The binder covers a face of a bacterial DUF1905 domain-containing protein where strands and loops expose a patch of aromatic side chains, with lysines along its edge. The binder itself is a helical miniprotein of 86 residues.

Target: MIDLNYEFEAELWPYYFQTAVEGPAPATPWVFLTMPAEASDEIRFFKKTRTGFGSVKLTITIGATTWKTSGFPSKEHNAFIIPVKKDVRKAEGITLGDRVAVQVHVALDPF

Starting binder: NDELRNARLAKLDREGKEFMFDFLPERGVSEATTRRLFRMQKRTRAARGERRMRLLQRIYAALIRVLGEDDAMVHASGFVLDLLNN

Binder helix 4 lies across the target's Trp30, Phe32 and Phe72 and reaches its Lys85 and Lys86. Helix 3 meets the target loop around Phe17, and helix 1 the loop around Phe53. All structures and binding effects here are computed, not measured. Each candidate is an edited copy of the baseline, the best binder so far, and is compared with it.

## Candidate 1: Q57R

Gln57, in binder helix 3, packs against the target's Val21. With Q57R, predicted binding is essentially unchanged, and the baseline stays. The arginine only grazes target residues Phe17 to Ala20, and binder Met73 loses contact with target Pro83. The added charge apparently finds no useful partner.

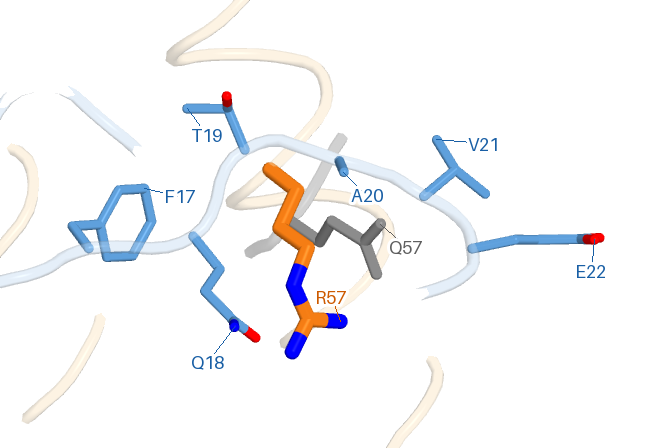
Q57R beside target residues Phe17 to Glu22, with the old side chain gray, the new one orange and the target's residues blue. Only one of the repeated predictions is pictured each time, with dashes for its possible hydrogen bonds; the text follows the consensus of the predictions, so the two can differ.

## Candidate 2: A72P

A72P replaces a helix 4 alanine that just brushes the target's Trp30. Predicted binding is weaker, and the edit is dropped. The binder has no reliable placement, probably because proline, lacking a backbone NH, disturbs the helix that crosses the aromatic patch.

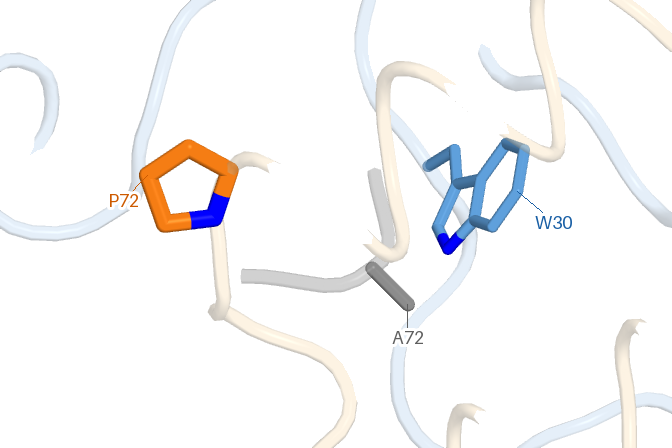
A72P, overlaid on the earlier pose, near target Trp30.

## Candidate 3: A76I

Ala76, also in helix 4, has no steady contact with the target. The modelled interface improves with A76I, which enters the baseline. Isoleucine packs on target Trp30, plausibly covering ring surface that alanine cannot reach. The binder also shifts: its Tyr60 gains a hydrogen bond to Trp30, and its Met53 and Gln57 meet target Phe17 and Thr19, respectively, although its Glu15 loses a hydrogen bond to target Ser55.

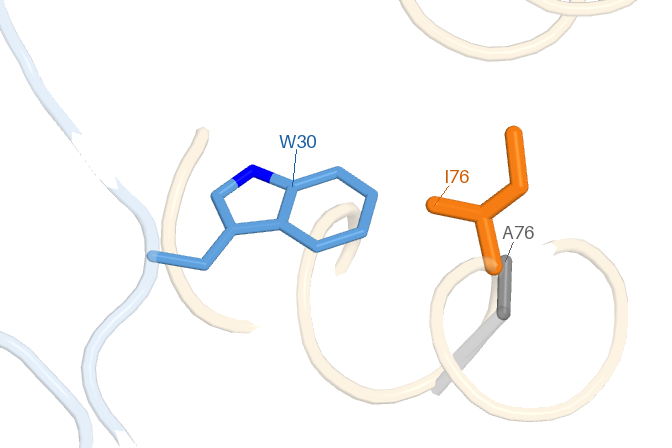
A76I beside target Trp30.

## Candidate 4: D70I

Binder Asp70 lies against target Lys85 and Lys86 and hydrogen-bonds to the backbone of Lys86 and Asp87, despite sharing the latter's charge. D70I makes predicted binding much weaker and is discarded. No dependable pose emerges. Isoleucine cannot accept hydrogen bonds, so their loss likely outweighs any relief of repulsion.

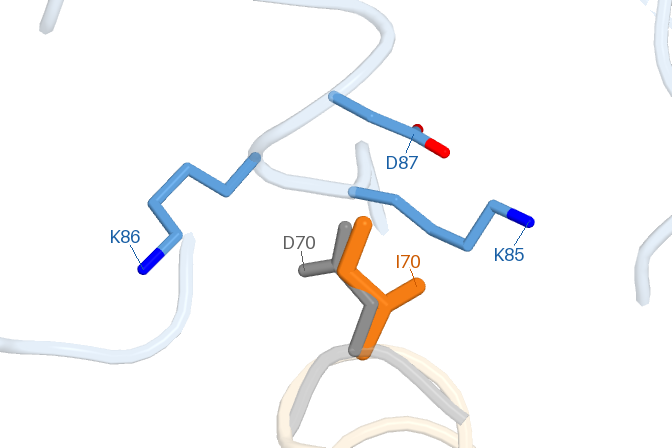
D70I, overlaid on the earlier pose, with target Lys85, Lys86 and Asp87.

## Candidate 5: E3D

E3D shortens a helix 1 glutamate that makes no lasting target contact. Predicted binding is stronger, and the edit is kept. Aspartate makes none either, and the only addition is binder Met53 against target Gln18. The contacts do not really explain the gain.

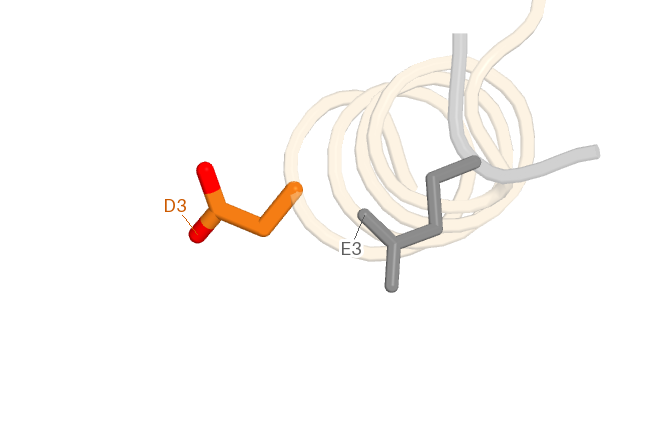
E3D, with the old binder overlaid on the new pose and no target residue close enough to draw.

## Candidate 6: D22S+G78Y

Binder Asp22 forms a salt bridge with target Lys57, while Gly78 in helix 4 skims target Phe72. Under D22S+G78Y the modelled interface deteriorates sharply, so neither edit is kept. The binder's position becomes uncertain. Serine gives up the charge pair and tyrosine may crowd a close approach; either could be responsible.

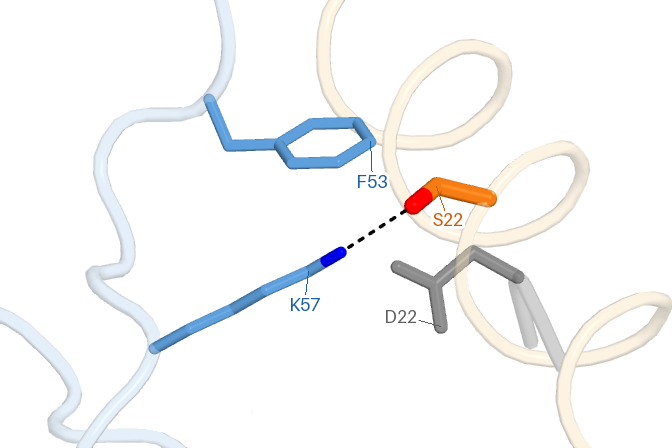
D22S with target Phe53 and Lys57.

## Candidate 7: M53A+S77W

Binder Met53 rests on target Phe17 and Gln18, and binder Ser77 on target Trp30 and Phe32. Predicted binding is far weaker for M53A+S77W, and the baseline stands. No convincing pose is found. Tryptophan may be too large for the serine's niche, but alanine also removes packing, and the effects cannot be separated.

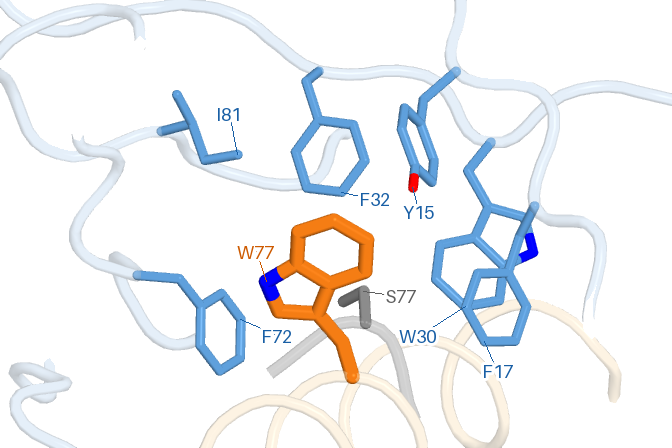
S77W among target residues including Trp30, Phe32 and Phe72.

## Candidate 8: L56Q

Leu56, in helix 3, packs on the target's Phe17. L56Q causes a severe deterioration of the modelled interface and is set aside. The binder no longer docks with confidence. A polar amide is presumably a poor substitute for leucine against a phenyl ring.

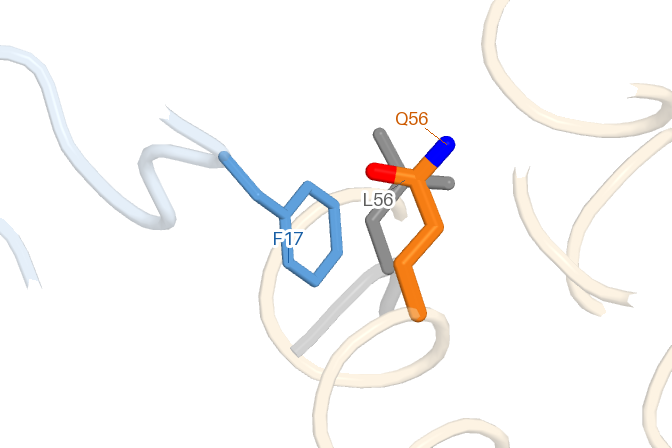
L56Q beside target Phe17.

## Candidate 9: L84F

Near the end of helix 4, Leu84 touches target Tyr15. L84F leaves predicted binding about level and is not adopted. Phenylalanine holds no steady target contact, and a salt bridge between binder Glu69 and target Lys86 disappears. Both lost contacts seem dispensable.

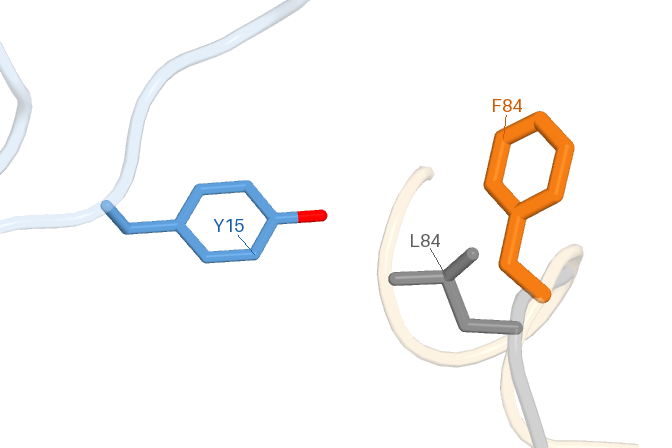
L84F near target Tyr15.

## Candidate 10: E69L+S77K

E69L+S77K changes the binder glutamate paired with target Lys86 and the serine lying on target Trp30 and Phe32. Predicted binding becomes much weaker, and both edits are dropped. The pose is unresolved. Burying a long, charged lysine among aromatic rings is probably costly, though the glutamate's replacement may contribute.

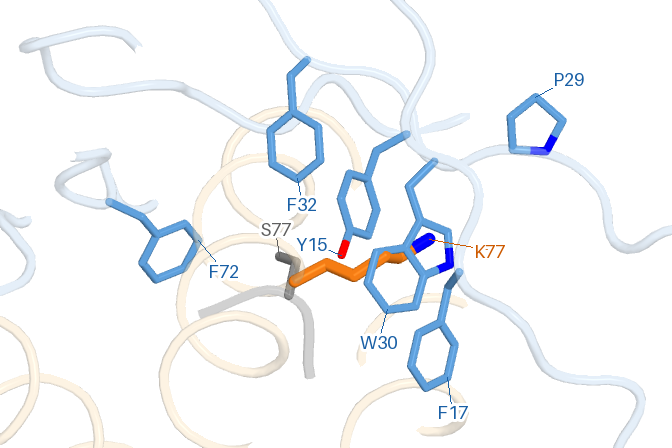
S77K, overlaid on the earlier pose, among target residues including Trp30, Phe32 and Phe72.

## Candidate 11: Y60L+D71N+L81E

Binder Tyr60 packs on target Phe17 and Trp30, hydrogen-bonding to the latter. Binder Asp71 pairs with target Lys85, and binder Leu81 nestles against target Phe32, Phe72 and Ile81. With Y60L+D71N+L81E, the modelled interface deteriorates greatly and the baseline is retained. No pose can be trusted. The lost hydrogen bond, the neutralized charge and the acid in a hydrophobic site are all plausible causes.

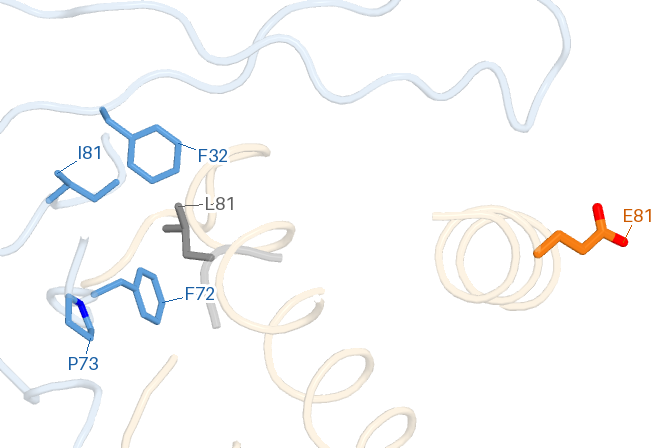
L81E, overlaid on the earlier pose, with target Phe32, Phe72, Pro73 and Ile81.

## Candidate 12: L56G

L56G removes the binder's leucine side chain from target Phe17. The result is far weaker predicted binding, and the edit is discarded. As with glutamine, docking is uncertain. Together the two variants suggest that this position needs hydrophobic bulk, for covering the ring or supporting the binder's own fold.

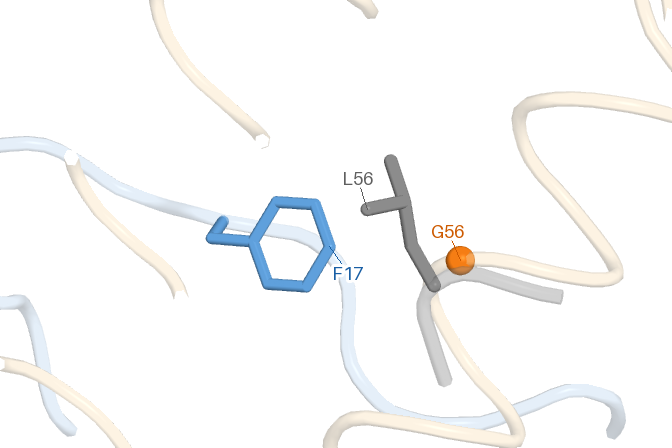
L56G beside target Phe17.

## Candidate 13: Q57L+D70E

Binder Gln57 now hydrogen-bonds to the backbone of target Gln18 and touches its neighbors Thr19 and Val21. Binder Asp70 still holds the backbone of target Lys86 and Asp87. Q57L+D70E greatly weakens predicted binding and is not carried forward. The complex has no well-defined arrangement. Glutamate may be too long for the aspartate's hydrogen bonds, but leucine forfeits one too.

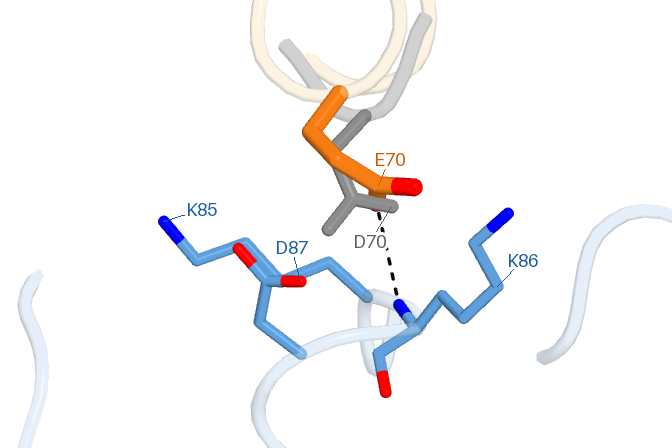
D70E with target Lys85, Lys86 and Asp87.

## Candidate 14: M53Y+Q57F+N85F

Binder Met53 and Gln57 line the target loop that starts at Phe17, and binder Asn85 hydrogen-bonds to the backbone of target Pro73 and Lys75. The modelled interface deteriorates drastically with M53Y+Q57F+N85F, leaving the baseline in place. No reliable pose remains. Three rigid rings may cause crowding, and neither phenylalanine can reproduce an amide's hydrogen bonds.

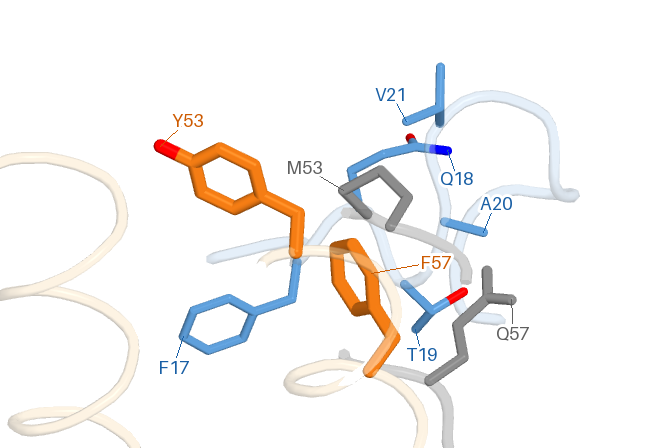
Q57F and M53Y beside target residues Phe17 to Val21.

## Candidate 15: D70W

D70W puts an indole in place of the binder aspartate that meets target Lys85, Lys86 and Asp87. Predicted binding is very much weaker, so aspartate stays. The binder again lacks a credible placement. All three replacements tried are consistent with a need for a short hydrogen-bond acceptor here.

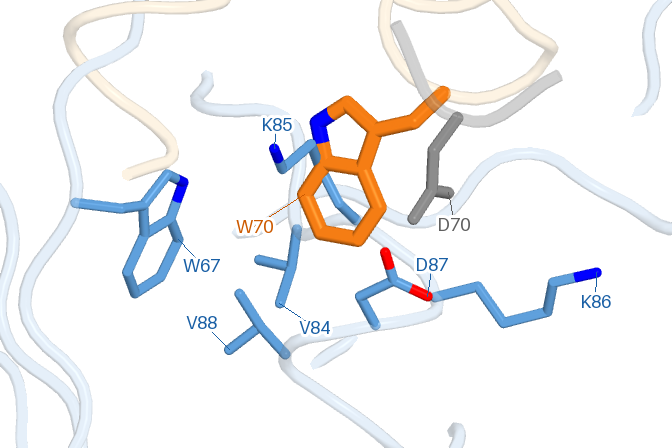
D70W, overlaid on the earlier pose, with target Trp67 and Val84 to Val88.

## Candidate 16: Y60H+A61R+S77A

Binder Tyr60 and Ser77 both touch target Trp30, and reach target Phe17 and Phe32, respectively; binder Ala61 has no regular partner. Y60H+A61R+S77A gives weaker predicted binding and is dropped. The pose shifts, neither histidine nor arginine holds a target contact, and the new alanine keeps only Trp30. Thinner coverage of the aromatic patch is a likely cause, though no edit is isolated.

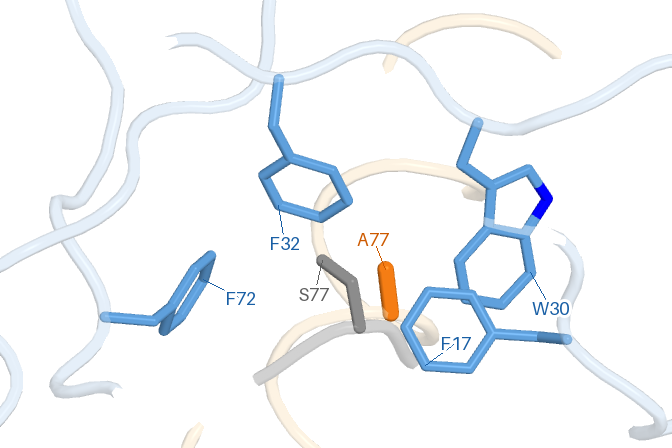
S77A with target Phe17, Trp30, Phe32 and Phe72.

## Candidate 17: L24F+D71E

Leu24 in helix 1 has no steady target contact, while Asp71 in helix 4 forms a salt bridge with target Lys85. With L24F+D71E the modelled interface improves greatly, and both edits join the baseline. Glutamate keeps the bridge, and phenylalanine stays off the target. Elsewhere, binder Glu15 gains a salt bridge to target Arg50 and binder Phe19 meets target Gly52, while binder Leu81 leaves target Phe32. Helix 1 may be seated better, but the credit cannot be divided between the edits.

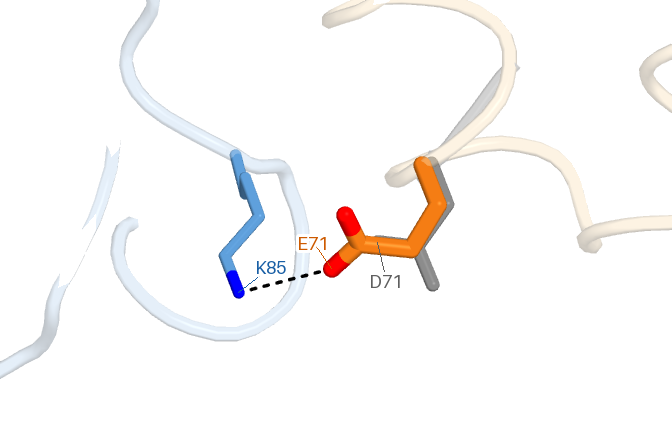
D71E with target Lys85.

## Candidate 18: G16A+Q57R

Gly16 in helix 1 lightly touches target Gly52 and Phe53, and binder Gln57 lies on target Thr19. Predicted binding is weaker with G16A+Q57R, and the baseline holds. Both new residues keep those contacts, but binder Phe19 loses target Ser55 and Phe72, and binder Val80 loses target Trp30. The added methyl may displace helix 1, since Q57R alone was neutral, although on an earlier baseline.

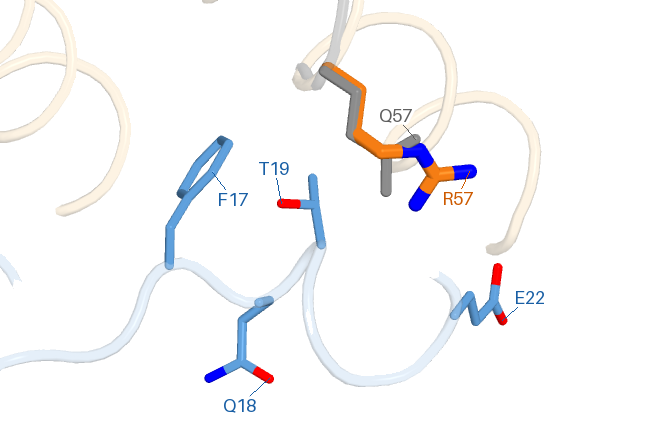
Q57R with target Phe17, Gln18, Thr19 and Glu22.

## Candidate 19: P25G+Q57R+H75L

Pro25 in helix 1 has no stable target contact, binder Gln57 touches target Thr19, and His75 in helix 4 packs on target Phe53. P25G+Q57R+H75L makes predicted binding stronger and becomes the baseline. Glycine makes no steady contact, arginine grazes target Ala20 and Gly23, and leucine only brushes Phe53. Binder Glu26 gains a salt bridge to target Lys57, while binder Tyr60 and Val80 lose target Phe17 and Trp30, respectively. Removing proline may free the adjacent glutamate to reach the lysine, but that edit is not tested alone.

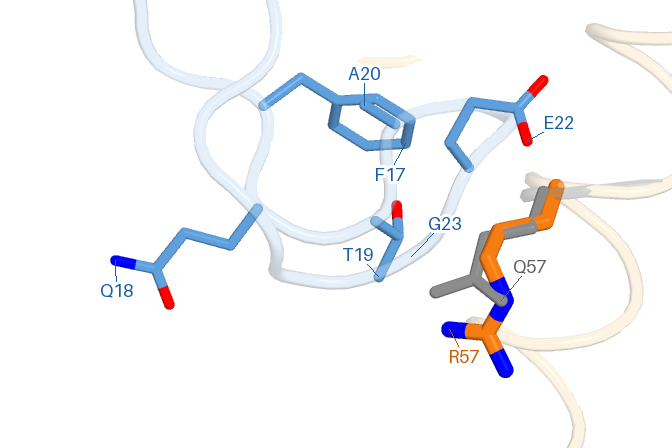
Q57R with target residues Phe17 to Ala20, Glu22 and Gly23.

## What the target wants

Candidate 19 is the best design overall, carrying E3D+L24F+P25G+Q57R+D71E+H75L+A76I. Its interface is modelled with confidence, and its predicted binding is far stronger than that of the starting binder.

Final binder: NDDLRNARLAKLDREGKEFMFDFFGERGVSEATTRRLFRMQKRTRAARGERRMRLLRRIYAALIRVLGEDEAMVLISGFVLDLLNN

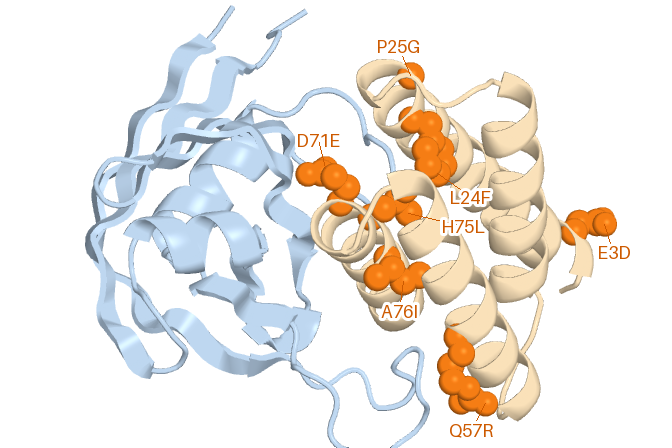
The final complex, with the target pale blue, the binder pale orange and side chains that differ from the start as orange spheres.

The predictions favor hydrophobic cover for the target's aromatic patch. Single edits support binder Ile76 on target Trp30 and binder Leu56 on target Phe17. The binder's Tyr60, Met73, a small Ser77 and Leu81 complete the packing over target Trp30, Phe32 and Phe72, while its Phe19 and Phe79 cover target Phe53.

At the rim, the predictions favor acids facing the target's basic residues: binder Glu15 toward Arg50, Asp22 and Glu26 toward Lys57, and Glu71 toward Lys85. Binder Asp70 and Asn85 add short polar side chains that bond to target backbone, with the aspartate the better established.

They disfavor hydrophobic replacements at binder position 70, glutamine or glycine at 56, and proline at 72 in helix 4. Bulk or charge at 77 and an acid at 81 also look unfavorable, although that evidence comes only from combined edits.